Engineer: A histidine on a target loop, met by three VL side chains, stands out at this site. The target is a DUF2171 domain-containing protein from Gluconacetobacter, and the binder is an antibody Fv, numbered sequentially along each chain.

Target: MIALSDIHAGMSVVGADGHPVGKVRSVEGATRLLLEDTPTDGDTHYLPTSHIVKITDQVHLDCPAATACTLFDQDLPAGENTT

Starting design: VH: EVQLVQSGAEVKKPGASVKVSCKASGYSFISSSWHWVRQAPGQGLEWIGYIFPKYSHTTYRRKFQGRVTMTADTSTSTVYMELSSLRSEDTAVYYCARTNVLYEDAFAFAYWGQGTLVTVSS VL: DVQVTQSPSSLSASVGDRVTITCRSSQSHKYWEDFNWLSWYLHKPGKAPQLLIYEASNRASGVPDRFSGSGSGTDFTLTISSLQPEDFATYYCQQSWMYSWTFGQGTKVEIK

Structure prediction before any mutation:
């Protein structure tokens, strides 16, 4: 069972292959991480939390890093307020 | 315990293709990364690429891009590596190896196949 | 692509000697300076490679305590505190970084 409360800003996010996906800036709602320093462009992106498989001193995903990068920003509703 | 059993030795002519298999036993076939590594005679270990079956993801070292294809058969828990347009310098022992994010050695190759000798000669 | 360089390329040593092998990455990655996905392997002819050390310093299961690893960033070290006859082999470091998996060129350790 994954406890999102164990995720803190600054933690590295890595794919199942151990390669970097970004660093956590924040956890937004129950459904997504806001990542920074992403390998695609060095900017911020959202990633669905449904792909988190393990939390240690890092956040581990269930897919390779390149696959995770294809999932950026895909589940954002139009006009969503990030409260 | 994870065991990786590879297909037998192959002798090929230049320009041909070879397809090496690696049958896995144990846990988490589709949720593991299956790597291929080779060693040519007198040379070091050389990583070729990997396949992650759950998402049909492949990553190949640039040197092999366009000549290598990795596939997986989940019904038999078998991964395959096919190398085309073979040259004499492709003569090597080819190993499969596994990583899995859920283990403490998650990103290291703790489990290896026994190796498959591929010889490319006229 | 990251280059990983081992030193020395070969060495001769006696049983009981302390042996040190170094591994250096060609790149510094400011975004990911905290990652130590550096592993060490022992490889003998006719056998599959054997994992010795993972994450720079953690000994793999069943590996004798004479093997230790250290380092971070771009510089890593494998130490064999008291070389045994079975330690005659070629040693490889391997770094996983930025979508690539790179082995060092290897260090052949010969027992003399």
């Amino acid at each position: 069972m994954i406890a999102l409360s164990d995720i803190h800003a600054g933690m590295s996010v890595v794919g199942a292959d151990g390669h970097p996906v970004g660093k956590v800036r924040s956890v937004e709602g129950a459904t997504r991480l806001l990542l920074e320093d992403t390998p695609t462009d060095g900017d911020t992106h959202y990633l669905p939390t449904s792909h988190i498989v393990k939390i240690t001193d890092q956040v581990h995903l269930d897919c390779p890093a390149a696959t995770a990068c294809t999932l950026f920003d895909q589940d954002l509703p139009a006009g969503e307020n990030t409260t | 315990e994870v065991q990786l059993v590879q297909s037998g030795a192959e002798v090929k002519k230049p320009g041909a293709s070879v397809k090496v298999s690696c049958k896995a036993s144990g846990y988490s076939f589709i949720s593991s990364s299956w790597h291929w590594v080779r060693q040519a005679p007198g040379q070091g270990l050389e990583w070729i690429g990997y396949i992650f079956p759950k998402y049909s993801h492949t990553t190949y070292r640039r040197k092999f891009q366009g000549r290598v294809t990795m596939t997986a058969d989940t019904s038999t828990s078998t991964v395959y590596m096919e190398l085309s347009s073979l040259r004499s310098e492709d003569t090597a022992v080819y190993y499969c190896a596994r990583t899995n994010v859920l283990y403490e050695d998650a990103f290291a190759f703790a489990y290896w196949g026994q190796g498959t000798l591929v010889t490319v000669s006229s | 692509d990251v280059q990983v360089t081992q030193s020395p390329s070969s060495l001769s040593a006696s049983v009981g000697d302390r042996v040190t092998i170094t591994c250096r990455s060609s790149q510094s990655h400011k975004y990911w300076e905290d990652f130590n996905w550096l592993s060490w392997y022992l490889h003998k002819p006719g056998k599959a490679p054997q994992l010795l050390i993972y994450e720079a310093s953690n000994r793999a299961s069943g590996v004798p305590d004479r093997f230790s690893g250290s380092g971070s960033g771009t510089d890593f070290t494998l130490t064999i505190s008291s070389l045994q006859p079975e330690d005659f082999a070629t040693y490889y470091c391997q770094q996983s970084w930025m979508y690539s998996w790179t082995f060092g060129q290897g260090t052949k350790v010969e027992i003399k």

Analyst: That is target His19. Every structure and binding change here is computed rather than measured. Binder residues carry a VH or VL label, and the incumbent is the best design so far.

Engineer: Suppose VH Y55S goes into the starting design. What happens to binding?

Analyst: It probably weakens greatly. VH Tyr55, in CDR-H2, hydrogen-bonds to target Asp62 and rests against Cys63 and Thr67. Serine keeps a hydroxyl but presumably lacks the reach and surface to do either job. The mutant has no reliable pose, and the start remains the incumbent.

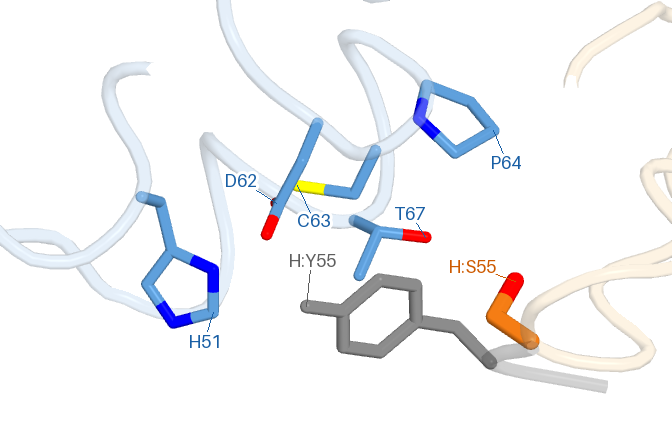
VH Y55S beside target Asp62, Cys63 and Thr67, with the old side chain gray, the new one orange and target residues blue. Throughout, dashed lines are the polar contacts of just the one model drawn; the text follows the consensus of the predictions, so the two can differ.

Engineer: How does VH F52G/VL W32F affect recognition?

Analyst: Predicted recognition suffers badly. VH Phe52 covers target Ala16 and Pro64, while VL Trp32 lies along target Pro20 through Lys23. Both substitutions remove aromatic surface, but the mutant cannot be placed with confidence, and neither can be singled out.

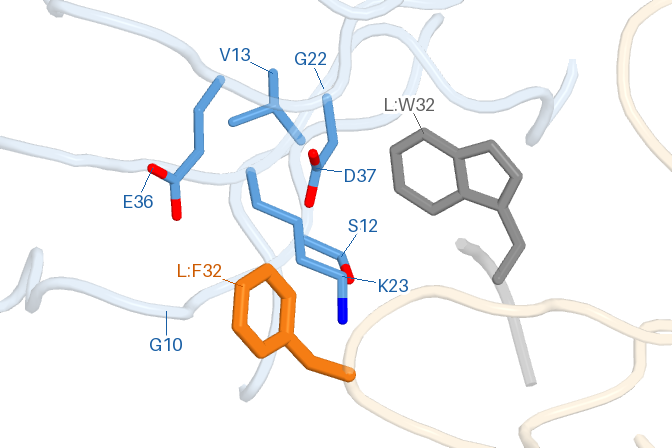
VL W32F near target Gly22 and Lys23, with the mutant laid onto the earlier design's pose.

Engineer: Is VH F52L alone likely to be harmful?

Analyst: Yes, likely very harmful, and no dependable pose emerges. Leucine is still hydrophobic, so I infer that target Ala16 and Pro64 suit a broad, flat ring better than a branched chain.

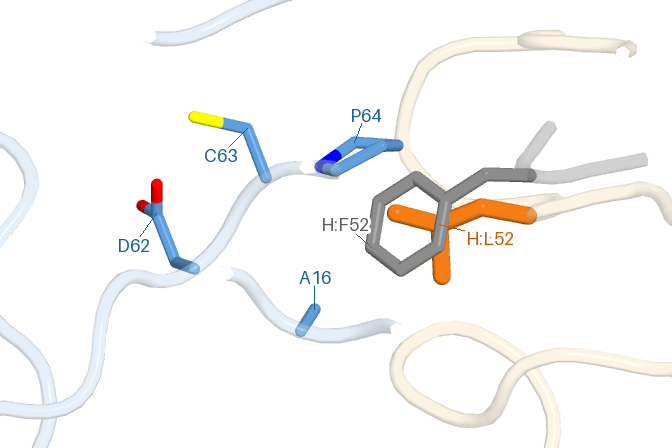
VH F52L with target Ala16, Asp62, Cys63 and Pro64.

Engineer: Would VL D34Q compromise the hold on the target?

Analyst: Yes, probably severely. VL Asp34, in CDR-L1, has no stable target contact in the starting design. Glutamine removes its charge and adds length, but the mutant's pose is uncertain and the contacts don't explain the loss.

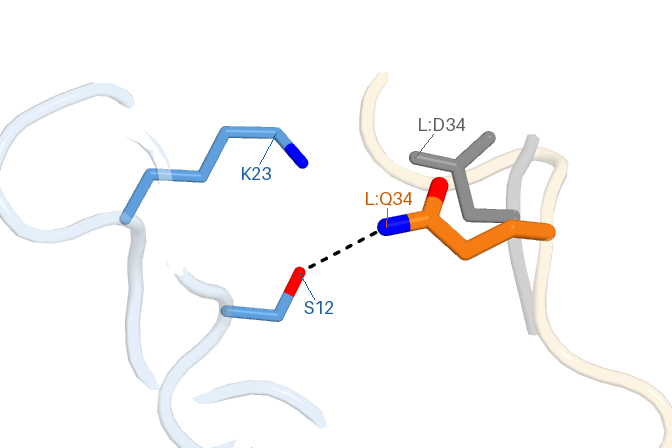
VL D34Q with target Ser12 and Lys23.

Engineer: Could VH F107Y boost binding?

Analyst: Yes, a large boost is predicted. VH Phe107, in CDR-H3, sits against target Ala16, Asp17, Gly18 and His60. Tyrosine keeps all that, reaches target Val14, and hydrogen-bonds to His60 and the Gly15 backbone. Its hydroxyl seems to find polar partners while the ring stays seated.

Elsewhere, VH Tyr55 gains a hydrogen bond to target His51, VL Asp34 forms a salt bridge with target Lys23, and VL Trp37 leaves target Gln58. This mutant becomes the incumbent.

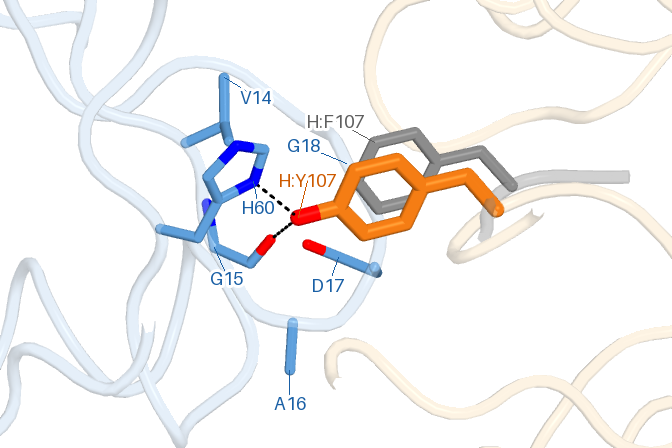
VH F107Y with target Val14 through Gly18 and His60.

Engineer: Suppose we add VL F35L. What happens then?

Analyst: Binding likely improves. In the incumbent, VL Phe35 touches target Ser12, Val14 and Gln58; leucine keeps the last two and trades Ser12 for Pro20. Nearby, VL Tyr31 gains a backbone hydrogen bond with target Lys23, plus packing and a hydrogen bond with Asp37. The smaller side chain may let CDR-L1 settle more closely. The incumbent now carries VH F107Y/VL F35L.

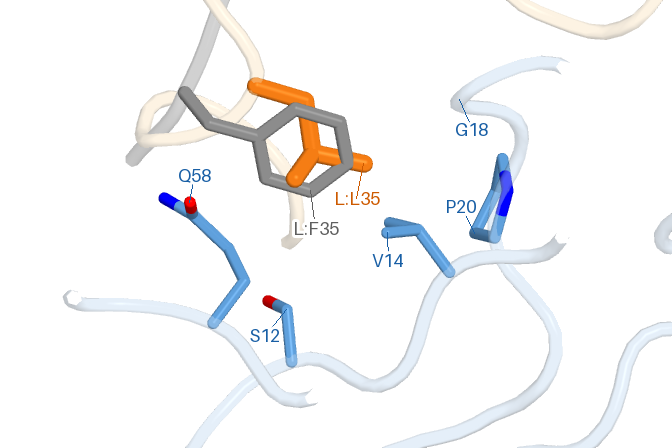
VL F35L with target Ser12, Val14, Pro20 and Gln58.

Engineer: What does VH Y107M do to recognition?

Analyst: It is expected to suffer greatly, with no trustworthy pose. Flexible methionine offers neither the ring that lies on target Ala16 through Gly18 nor a hydroxyl for Gly15 and His60, which plausibly accounts for the drop.

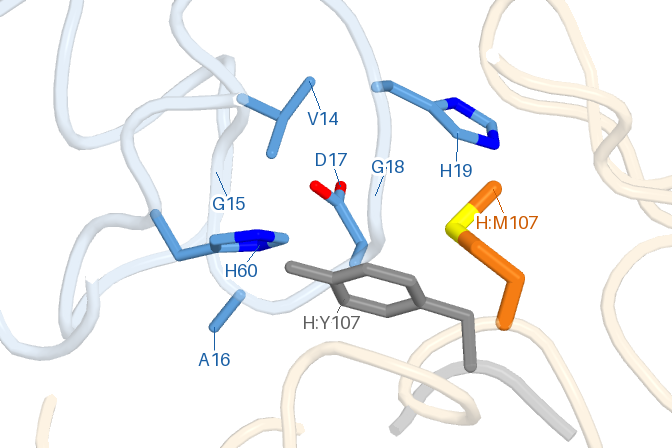
VH Y107M near target Gly15, Asp17 and His60, with the mutant laid onto the earlier design's pose.

Engineer: Is VH V101D likely to hurt?

Analyst: Yes, likely a great deal. VH Val101, in CDR-H3, nestles against target Val53 and His60 and makes a backbone hydrogen bond with Lys54. Aspartate would put a charge where a nonpolar group sits, probably at a cost in shedding water, though no firm pose supports that reading.

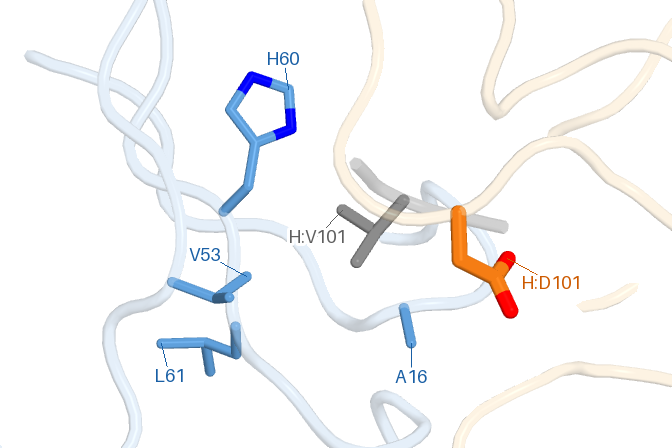
VH V101D near target Ala16, Val53 and His60, with the mutant laid onto the earlier design's pose.

Engineer: Would VH L102W loosen the hold?

Analyst: Yes, the predicted hold is far weaker. VH Leu102 leans on target Val53, whereas tryptophan finds no lasting contact, and neighbouring VH Val101 loses target His60. The bulky indole apparently cannot use leucine's spot.

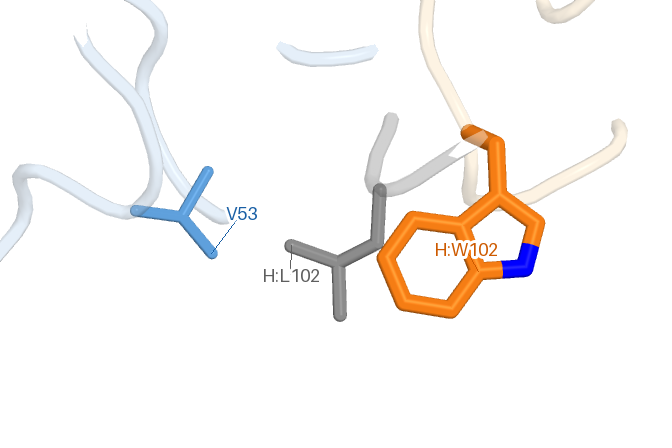
VH L102W with target Val53.

Engineer: Could VH Y107N strengthen binding?

Analyst: No, it likely reduces it sharply. Tyrosine's packing and both hydrogen bonds give way to a glancing touch on target Asp17. VH Tyr50 also loses target Asp17, and VH Phe52 loses target Ala16, although VH Val101 picks up that alanine and VH His57 reaches target Thr67. Polarity without the ring's reach seems insufficient.

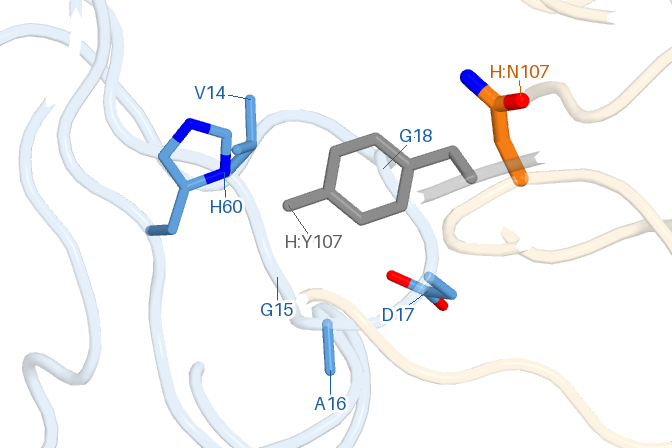
VH Y107N with target Val14 through Gly18 and His60.

Engineer: Suppose VH V101Y is introduced. How does binding respond?

Analyst: It probably falls steeply. Tyrosine keeps target Val53 and adds Ala16 and Asp62, but gives up valine's contact with His60 and the backbone bond to Lys54. Those original interactions may matter more than added surface.

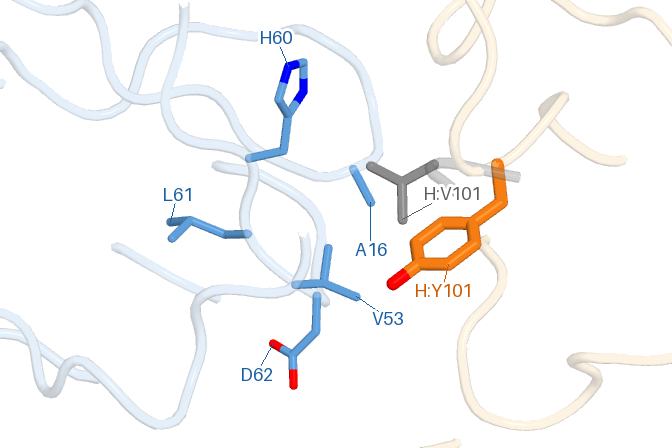
VH V101Y with target Ala16, Val53, His60 and Asp62.

Engineer: And how is recognition affected by VH V101L?

Analyst: It suffers heavily in the prediction. Leucine holds none of valine's contacts, and the binder shifts. VH Tyr50 and VH His57 now hydrogen-bond to target Thr67, while VH Tyr50 leaves target Asp17 and VH Phe52 leaves target Ala16. Together with aspartate and tyrosine, this suggests the position needs something both compact and nonpolar.

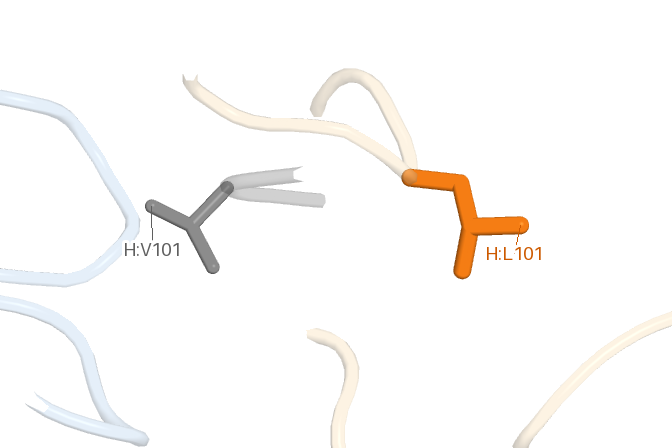
VH V101L, with the old binder laid onto the new pose and no target residue near enough to draw.

Engineer: Is VL D34E/L35F likely to be harmful?

Analyst: Yes, likely very harmful. In the incumbent, VL Asp34 hydrogen-bonds to target Ser12 and Gln58 and pairs with Lys23, while VL Leu35 meets target Val14, Pro20 and Gln58. Glutamate keeps the charge but may overshoot that network, and phenylalanine undoes an earlier gain. The pose is unreliable, and I can't divide the loss between them.

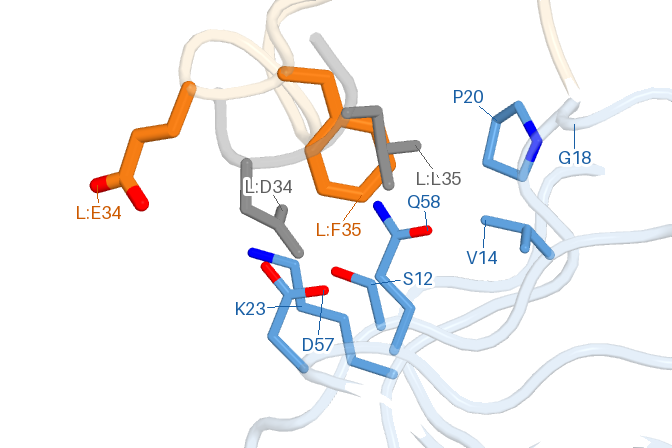
VL D34E/L35F with target Ser12, Val14, Pro20, Lys23 and Gln58.

Engineer: Would VH A106Y compromise the hold?

Analyst: Yes, probably by a wide margin. VH Ala106 only grazes target Lys54. Tyrosine reaches target His60, but VH Val101 and VH Tyr103 both lose their backbone hydrogen bonds with target Lys54. The added bulk may lever CDR-H3 off that strand.

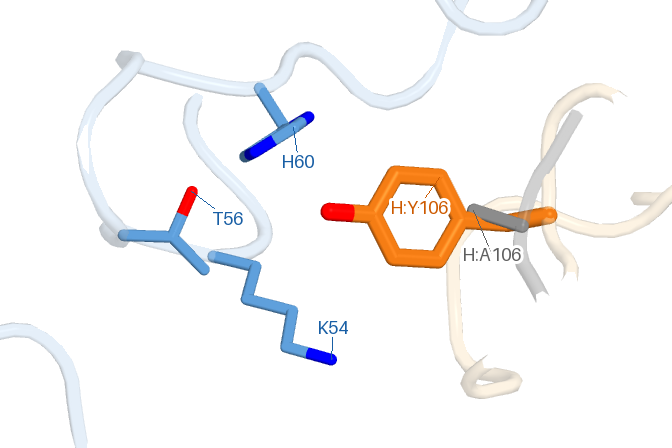
VH A106Y with target Lys54, Thr56 and His60.

Engineer: Could VH L102G raise affinity?

Analyst: No, predicted affinity is far lower. Leucine's contact with target Val53 disappears, and glycine merely brushes Ala16 in a shifted pose. VL picks up contacts with target His19, Pro39 and Gly42, but VH Tyr50 loses target Asp17 and VH Phe52 loses target Ala16. Since tryptophan also fares poorly, a medium-sized hydrophobic side chain seems to fit best.

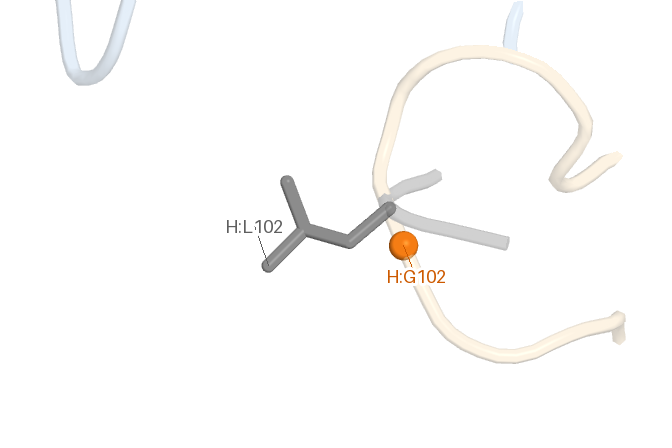
VH L102G, with the old binder laid onto the new pose and no target residue near enough to draw.

Engineer: Suppose VH Y103E/VL Y99Q goes in. What happens to binding?

Analyst: It likely improves, and this mutant becomes the incumbent. VH Glu103 keeps the backbone bond that tyrosine makes with target Lys54. In CDR-L3, VL Gln99 gives up tyrosine's packing against target His19 and Ala65 and its bond to the Pro20 backbone, but retains the backbone bond with His19 and adds a hydrogen bond to Asp17.

VL Trp97 gains a backbone bond with target His19 and contact with Pro20, while VH Tyr50 loses its packing against target Asp17. An amide is a natural partner for aspartate, but neither substitution is tested alone, so the credit belongs to the pair.

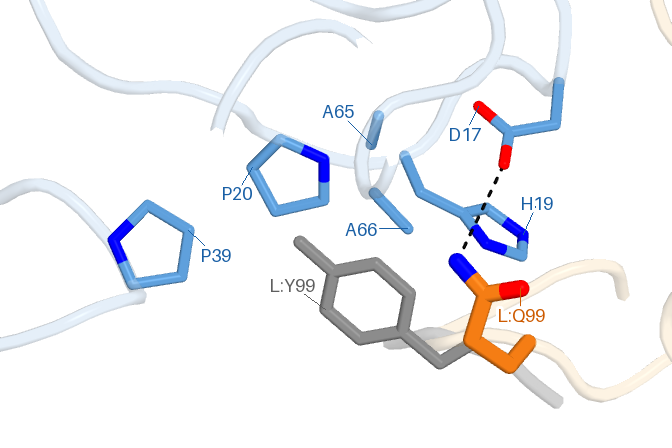
VL Y99Q with target Asp17, His19, Pro20 and Ala65.

Engineer: Which design ranks highest overall?

Analyst: The one carrying VH Y103E/F107Y and VL F35L/Y99Q. It is predicted to bind far better than the start, with a confidently modelled interface.

Final design: VH: EVQLVQSGAEVKKPGASVKVSCKASGYSFISSSWHWVRQAPGQGLEWIGYIFPKYSHTTYRRKFQGRVTMTADTSTSTVYMELSSLRSEDTAVYYCARTNVLEEDAYAFAYWGQGTLVTVSS VL: DVQVTQSPSSLSASVGDRVTITCRSSQSHKYWEDLNWLSWYLHKPGKAPQLLIYEASNRASGVPDRFSGSGSGTDFTLTISSLQPEDFATYYCQQSWMQSWTFGQGTKVEIK

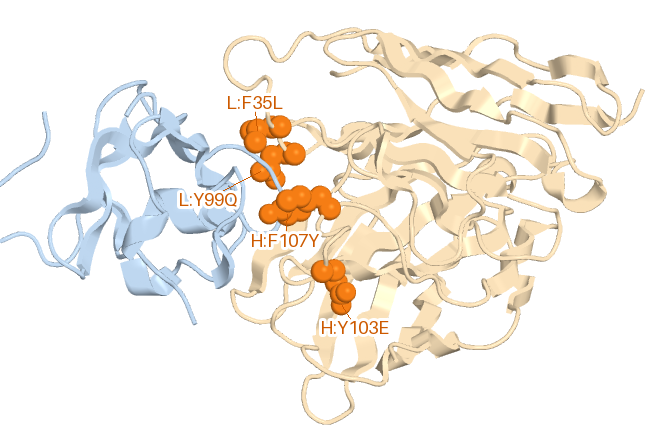
The whole final complex, with the target pale blue, the binder pale orange and side chains that differ from the start as orange spheres.

Engineer: So what does this target want from a binder?

Analyst: The predictions favor tyrosine at VH 107, with a ring for the target's Ala16 to Gly18 loop and a hydroxyl for Gly15 and His60. Around target Val53, they favor compact valine at VH 101, leucine at VH 102 and a small residue at VH 106, preserving the backbone bonds with target Lys54. Along target Asp62 to Thr67, they favor the aromatic VH Phe52 and VH Tyr55.

In VL, they prefer aspartate at 34 near target Ser12 and Gln58, and leucine over phenylalanine at 35. CDR-L3 surrounds target His19 with hydrogen bonds, and VL Gln99 is favored in combination with VH Glu103.

They argue against stripping the rings from VH 52, 55 or 107, adding charge or bulk at VH 101, going very large or very small at VH 102, and crowding VH 106. In CDR-H3 especially, new contacts are predicted to be a poor trade when they displace existing packing and backbone hydrogen bonds.